Researcher: The target is a ricin B lectin domain-containing protein from Tulosesus angulatus, possibly just one domain of it: MGFNDPQVIKNIAFGNRVADLKADEINAPVIGWTFNGGANQQWTLEPEHGKEYKISTTADGNVVYVSSKDPAAGDNLTVGGESSVYTVQEYNGFYHLAPPNSISIDAEDGTILYWTLSNAANGTKITLKPANNTVNQLWALNAA

The starting binder is a nanobody, numbered sequentially along its chain: EVQLVESGGGLVQAGGSLRLSCVASGIDDSNLVMAWYRQPPGNERDWVATIFQDLHMLADSVKGRFTVSRDNAKNTLYLQMNSLEPEDTATYYCWDIEREIWGQGTLVTVSS

Folding the sequences together gives this model.
């Protein structure tokens, strides 16, 4: 079952904070921002294999993709012309989002990385962090 | 209809403890994501804690002093506040994150 409509990606820990493209900042980070319904808060989940999706939005009329080249703990999420596939893993009606090769993070500890919003302040960058059983790594996907 | 009612606020001396309750009605608690926020006088609401299933998270400013828990049988969310400081003075709100419903708030005043 796919996500046929654009999605708002809402952080469960902080409620009204959603994934938002800050396209005019250097490296175009994905941040947490108060929901406003703008196009930069609407994400297309393009199915690939199994539970894997390419995730994109629009910037100045162009489709841009979330990318995590060689994902590592602490990395910011950014967009660009290259895409990555992300595993969208359900947990009790909400979702964890994991980067490409989600098990390929620091191989020594075997930790899965998740999209994580560390605090509620608008403009906080969404980063990849090891799974830690906290609600700030859990996201609702709501059709826009 | 979901309704949230907070209670347990009051005046307490610095170093003291207080337990806040939030009773939720009209909720199917299998997917209940609940949070505590607080609004200090003259300031915006600040996030304090969130709980969902076996997962919880507390703001750095209250870690080690506050704990969050819930009683599913009573459909009640708790915030245990220990080692209270004057900076903890605020109106505390319970919030249903998915339904975006706030309670009316309960005032906590911590005197020095």
């Amino acid at each position: 079952m796919g996500f046929n409509d654009p999605q708002v990606i809402k952080n469960i820990a902080f409620g009204n904070r959603v994934a938002d493209l800050k396209a005019d900042e250097i490296n175009a980070p994905v941040i947490g921002w108060t929901f406003n319904g703008g196009a930069n808060q609407q994400w297309t989940l393009e199915p690939e294999h199994g539970k894997e999706y390419k995730i994109s939005t629009t910037a100045d009329g162009n489709v841009v993709y979330v990318s995590s080249k060689d994902p590592a703990a602490g990395d910011n999420l950014t967009v660009g012309g290259e895409s990555s596939v992300y595993t969208v893993q359900e947990y009790n009606g909400f979702y964890h989002l994991a980067p490409p090769n989600s098990i390929s993070i620091d191989a020594e500890d075997g930790t899965i990385l998740y999209w994580t919003l560390s605090n509620a302040a608008n403009g906080t960058k969404i980063t990849l962090k090891p799974a830690n059983n906290t609600v700030n790594q859990l996201w609702a996907l709501n059709a826009a | 209809e979901v309704q949230l009612v907070e209670s347990g606020g009051g005046l307490v001396q610095a170093g003291g403890s207080l337990r806040l309750s939030c009773v939720a009605s009209g909720i199917d608690d299998s997917n209940l994501v609940m949070a505590w926020y607080r609004q200090p006088p003259g300031n915006e609401r600040d996030w304090v804690a969130t709980i969902f299933q076996d997962l919880h998270m507390l703001a750095d400013s209250v870690k080690g002093r506050f704990t969050v828990s819930r009683d599913n049988a009573k459909n009640t969310l708790y915030l245990q506040m220990n080692s209270l400081e004057p900076e903890d003075t605020a109106t505390y709100y319970c919030w249903d994150i998915e339904r975006e419903i706030w309670g009316q708030g309960t005032l906590v005043t911590v005197s020095s």

How does it sit?

Modeller: Every structure and binding change here is a computed prediction rather than a measurement. The nanobody's framework residues Tyr37 and Trp47, with Thr50 of CDR2, hydrogen-bond to the backbone of a target loop at Ala13 and Phe14. Binder Val33 and Phe52 meet a largely hydrophobic patch around target Phe94, while binder Leu55 and Met57 rest on the loop running from Asn133 to Asn136. In CDR3, Trp95 and Ile97 lie against target Gly15, Glu98 touches target Phe94, and Glu100 forms a salt bridge with target Lys10.

Researcher: With that as the incumbent, what does Thr50→Val do? The threonine both hydrogen-bonds to target Ala13 and packs against it.

Modeller: Predicted binding is reduced, and the mutant has no reliable pose. Valine has nearly the same shape but no hydroxyl, so the lost bond to the target backbone is the likely cost.

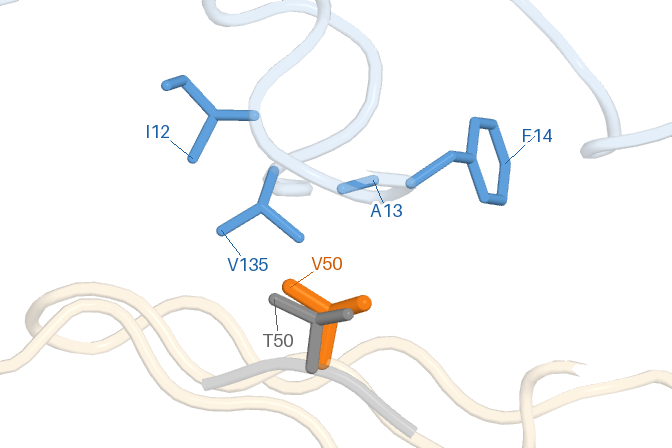
Binder Thr50→Val overlaid on the incumbent's pose near target Ala13 and Phe14, with the old side chain gray, the new one orange and target residues blue. The close-ups each come from a single predicted structure, whose polar contacts are dashed; the text counts only contacts that most of the models share.

Researcher: What about Phe52→Asp? That CDR2 ring lies against target Tyr91, Asn92, Phe94 and Leu138.

Modeller: It is predicted to be very harmful, and the binder's placement becomes uncertain. Aspartate probably leaves a gap while putting a charge among nonpolar surfaces that cannot replace its water.

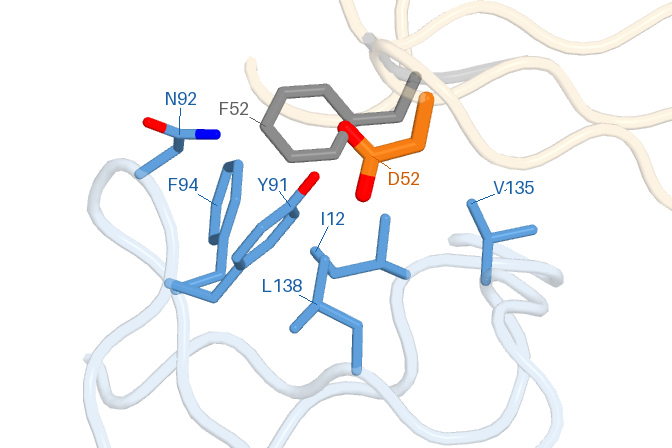
Binder Phe52→Asp overlaid on the incumbent's pose, among target Tyr91, Asn92, Phe94 and Leu138.

Researcher: And Phe52→His, a different ring for those same target neighbours?

Modeller: That is expected to reduce affinity sharply, again without a trustworthy pose. Histidine is smaller and more polar, so a flat ring alone is apparently not enough.

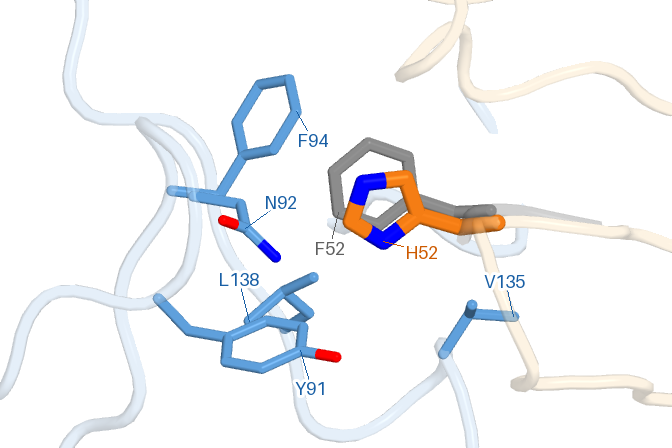
Binder Phe52→His overlaid on the incumbent's pose, beside target Tyr91, Phe94 and Leu138.

Researcher: Does Phe52→Leu suit that patch of target aromatics and Leu138?

Modeller: Predicted binding is reduced, though less than with aspartate or histidine, and the pose is doubtful. Leucine keeps the hydrophobic character but presumably cannot match the ring's broad face.

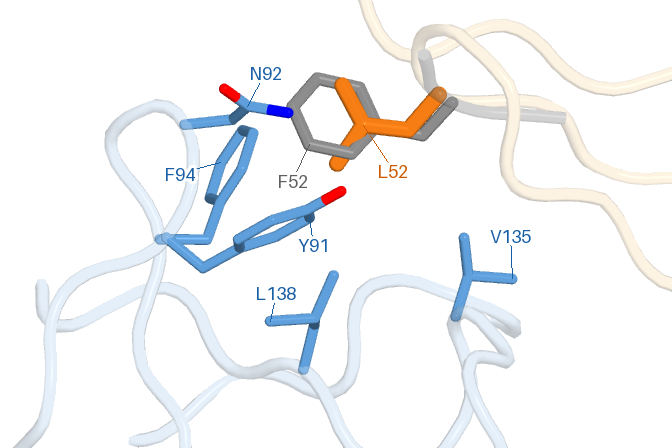
Binder Phe52→Leu near target Tyr91, Phe94 and Leu138.

Researcher: How does Phe52→Val fare in place of the ring against target Tyr91 and Phe94?

Modeller: The mutation is predicted to be strongly harmful, with no dependable placement. Valine is probably too short to span the patch.

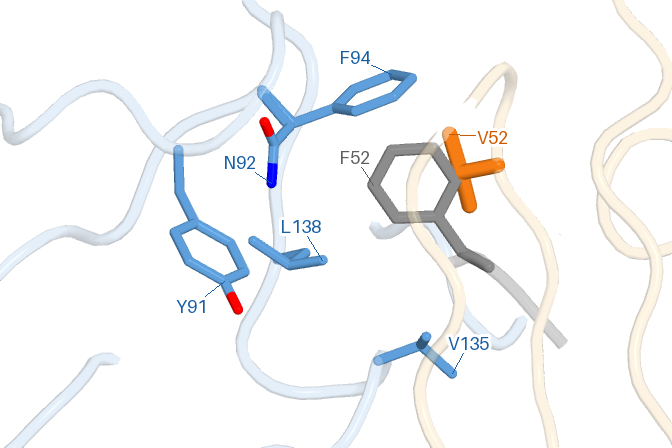
Binder Phe52→Val with target Tyr91, Asn92, Phe94 and Leu138.

Researcher: And Phe52→Ile, facing the same target residues?

Modeller: Predicted binding is greatly reduced, and the pose is unresolved. Isoleucine is the same size as leucine yet fares worse, which suggests shape matters. Like valine, it branches next to the backbone, placing bulk there rather than out toward the target.

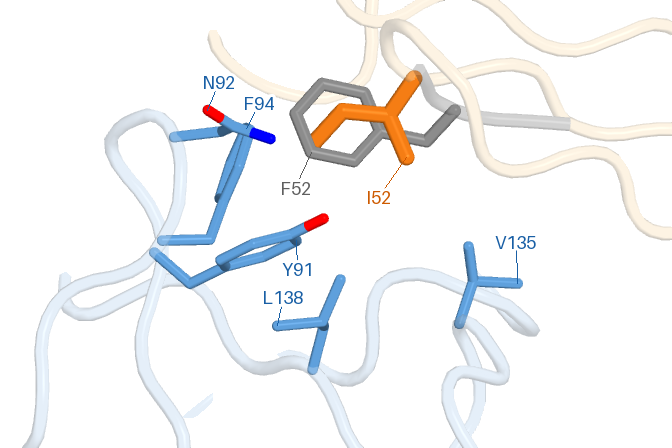
Binder Phe52→Ile beside target Tyr91, Phe94 and Leu138.

Researcher: What happens when Phe52→Met puts a flexible chain where the ring meets target Phe94 and Leu138?

Modeller: It is expected to reduce affinity, a moderate loss like leucine's, and the model cannot settle on a pose. Longer nonpolar chains without that early branch seem to be the least costly substitutes, but none of these replacements matches phenylalanine.

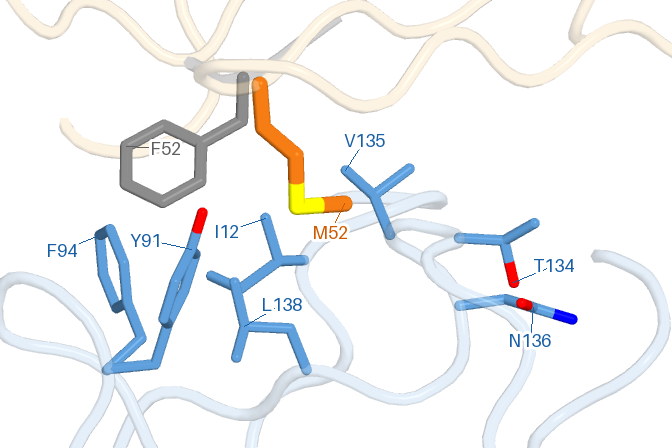
Binder Phe52→Met overlaid on the incumbent's pose, near target Tyr91, Phe94, Val135 and Leu138.

Researcher: In CDR1, Val33 sits against target Ile12 and Phe94. What about Val33→Arg?

Modeller: This mutant's predicted binding is reduced, and its position on the target is unclear. A long, charged side chain is probably hard to accommodate at a compact hydrophobic contact.

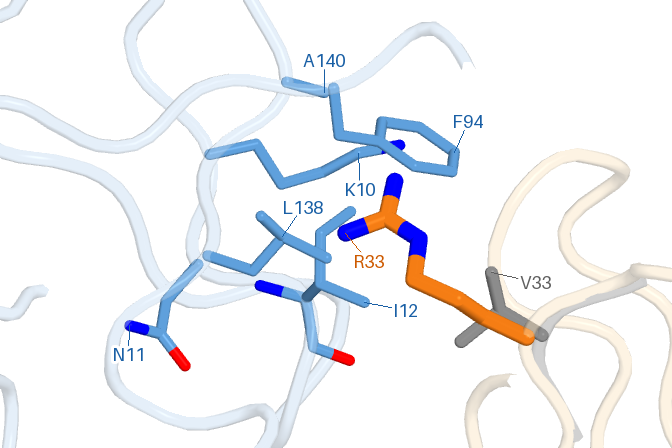
Binder Val33→Arg overlaid on the incumbent's pose, near target Lys10, Ile12 and Phe94.

Researcher: Binder Glu98 leans on target Phe94. What does Glu98→Asp do?

Modeller: It is predicted to be harmful. Aspartate only grazes that ring. The charge is the same but the chain is one carbon shorter, so glutamate's contribution likely comes from its reach and nonpolar stem.

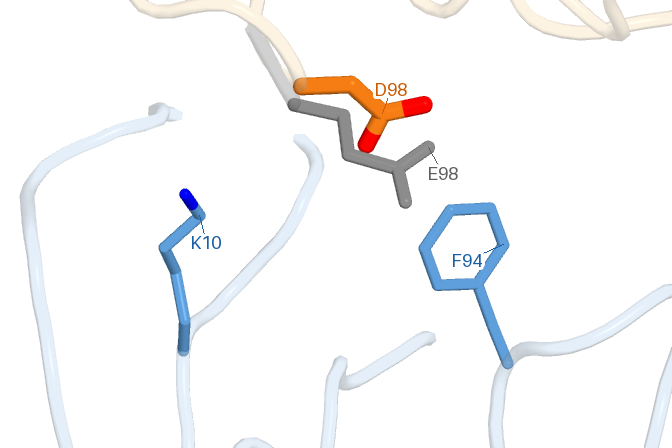
Binder Glu98→Asp with target Lys10 and Phe94.

Researcher: How about Thr50→Trp, at the residue bonded to the backbone of target Ala13?

Modeller: A large drop in affinity is expected, and no convincing pose emerges. Tryptophan lacks the hydroxyl, as valine does, and its bulk probably also crowds the target loop, which would explain the greater loss.

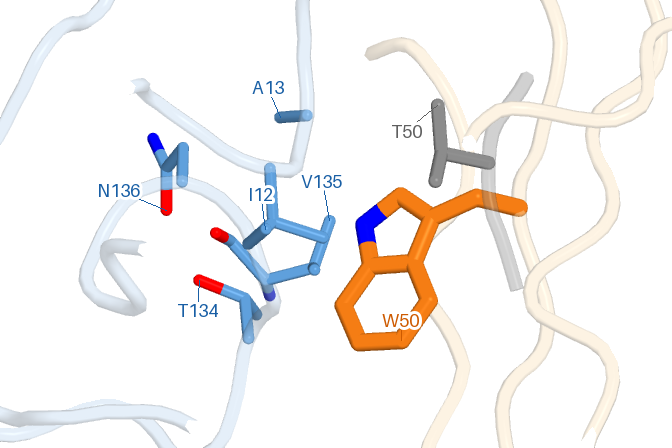
Binder Thr50→Trp near target Ile12, Ala13, Val135 and Asn136.

Researcher: And Val33→Asp, where the valine meets target Ile12 and Phe94?

Modeller: It is predicted to be very harmful, with the docking left in doubt. Either charge seems unwelcome here. Aspartate may fare worse than arginine because it holds its charge close to the backbone, with little hydrocarbon to offer the target.

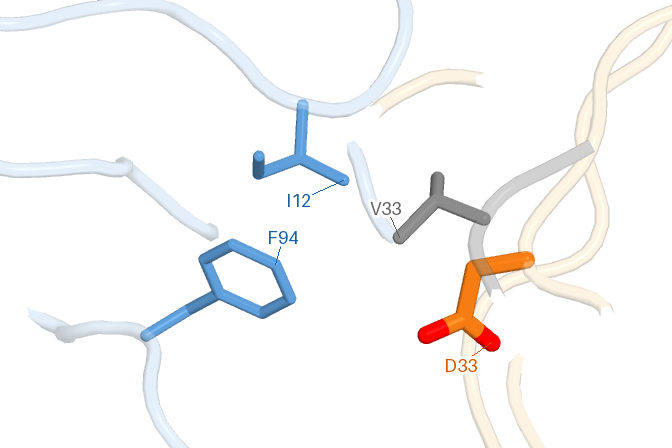
Binder Val33→Asp overlaid on the incumbent's pose, facing target Ile12 and Phe94.

Researcher: Gln53 in CDR2 only brushes target Asn92. What comes of Gln53→Ile?

Modeller: Predicted binding is essentially unchanged. Isoleucine settles against target Asn92, binder Asp54 gains a hydrogen bond to target Tyr91, and binder Leu55 reaches target Leu138. Those added contacts bring no net gain, for reasons the structure does not reveal. The starting design remains the incumbent.

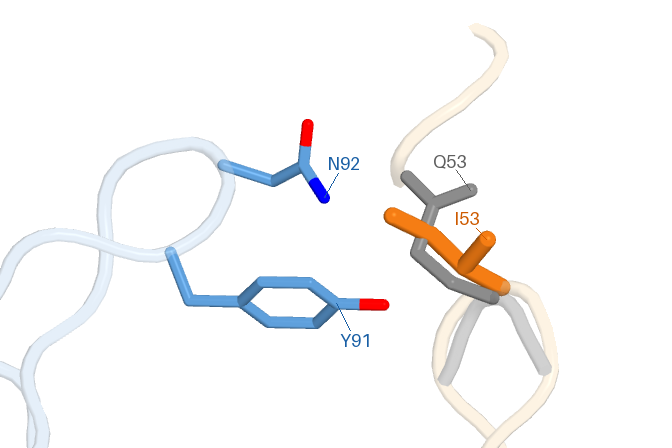
Binder Gln53→Ile beside target Tyr91 and Asn92.

Researcher: In CDR3, Ile97 rests on target Gly15. What about Ile97→Val?

Modeller: That mutation is expected to enhance affinity, so the mutant becomes the incumbent. Valine packs against target Ile12 instead. Losing a methyl group may let the loop settle toward a more hydrophobic partner, though the contact swap alone does not establish the cause.

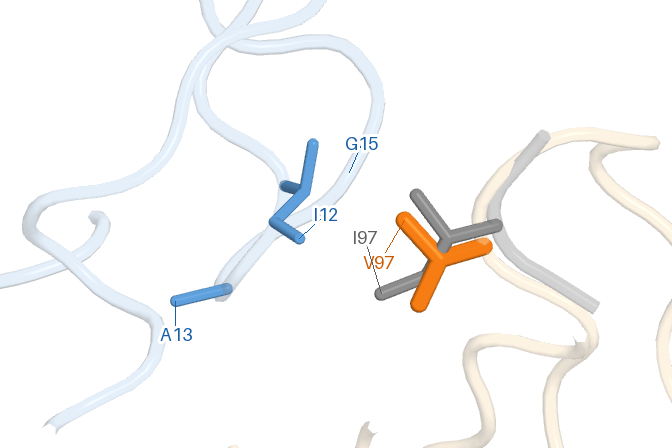
Binder Ile97→Val with target Ile12, Ala13 and Gly15.

Researcher: In this incumbent, Leu55 touches target Tyr91, Asn133 and Val135. How does Leu55→Phe compare?

Modeller: Predicted binding is much reduced, and the pose is no longer reliable. The larger, rigid ring may not fit between target Tyr91 and the neighbouring loop. The incumbent keeps its leucine.

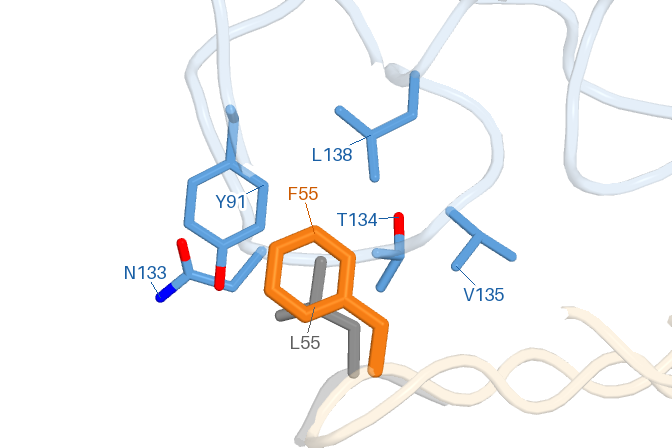
Binder Leu55→Phe among target Tyr91, Asn133, Val135 and Leu138.

Researcher: With Val97 in place, what does Val33→Pro do at the contact with target Ile12 and Phe94?

Modeller: It is predicted to be helpful, and it joins Val97 in the incumbent. Proline keeps the same target partners, and binder Gln53 now packs against target Asn92. Unlike arginine or aspartate, proline is both compact and nonpolar. Its ring also restricts the backbone, which may hold CDR1 in a suitable shape.

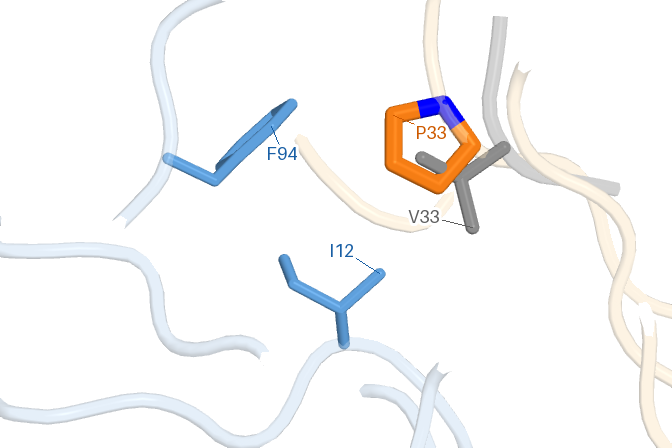
Binder Val33→Pro against target Ile12 and Phe94.

Researcher: On that background, what about Glu98→Met, where the glutamate lies on target Phe94?

Modeller: Predicted binding is improved, and the mutation is carried forward. Methionine keeps the contact with target Phe94 and extends to target Ala140. Together with the aspartate result, this suggests the position benefits from length and nonpolar surface and has no need of a negative charge.

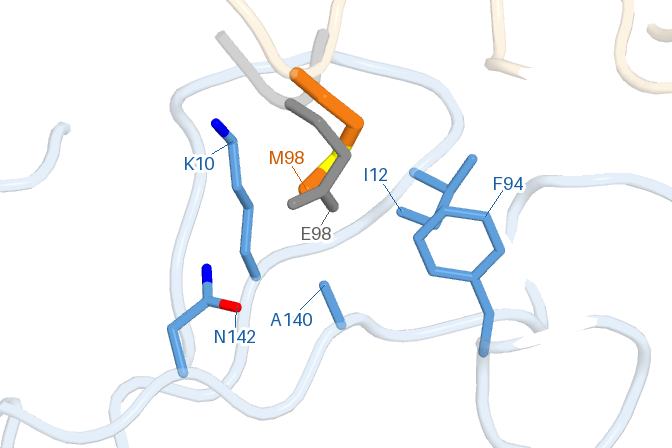
Binder Glu98→Met with target Lys10, Ile12, Phe94 and Ala140.

Researcher: Which design comes out best overall?

Modeller: The one combining Ile97→Val, Val33→Pro and Glu98→Met. Its predicted binding is greatly improved over the start, and its interface is modelled with confidence. Binder Leu32 also touches target Phe94 there, while Val97 is no longer among the main contacts, so its benefit may be indirect. The sequence is: EVQLVESGGGLVQAGGSLRLSCVASGIDDSNLPMAWYRQPPGNERDWVATIFQDLHMLADSVKGRFTVSRDNAKNTLYLQMNSLEPEDTATYYCWDVMREIWGQGTLVTVSS

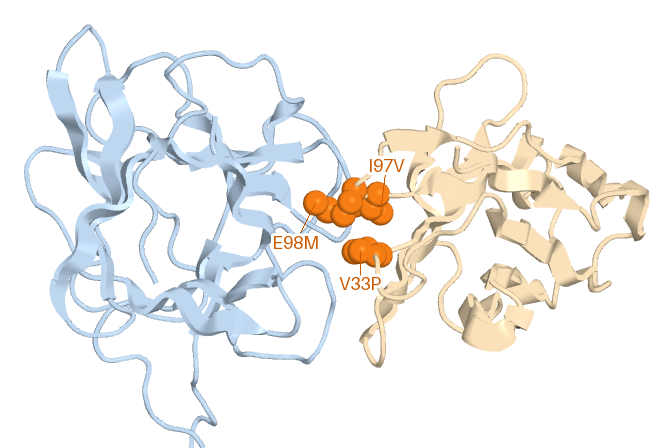
The whole final complex, with the target pale blue, the binder pale orange and the side chains that differ from the start shown as orange spheres.

Researcher: So what does this target want from a binder?

Modeller: The predictions favor close nonpolar packing around target Phe94, next to hydrogen bonds to the backbone of target Ala13 and Phe14. On the binder, that means phenylalanine's broad ring at 52, a compact nonpolar residue at 33, best of all proline, and a long nonpolar chain such as methionine at 98. They also favor threonine's small size and hydroxyl at 50, leucine at 55 and valine at 97, while 53 accepts glutamine or isoleucine. Binder Tyr37, Trp47 and Glu100 keep their polar contacts in the final design, though no mutant tests them.

The changes to avoid, by these predictions, are charge at 33, polar, short or early-branching replacements at 52, loss of the hydroxyl at 50, bulky rings at 50 or 55, and shortening 98 to aspartate.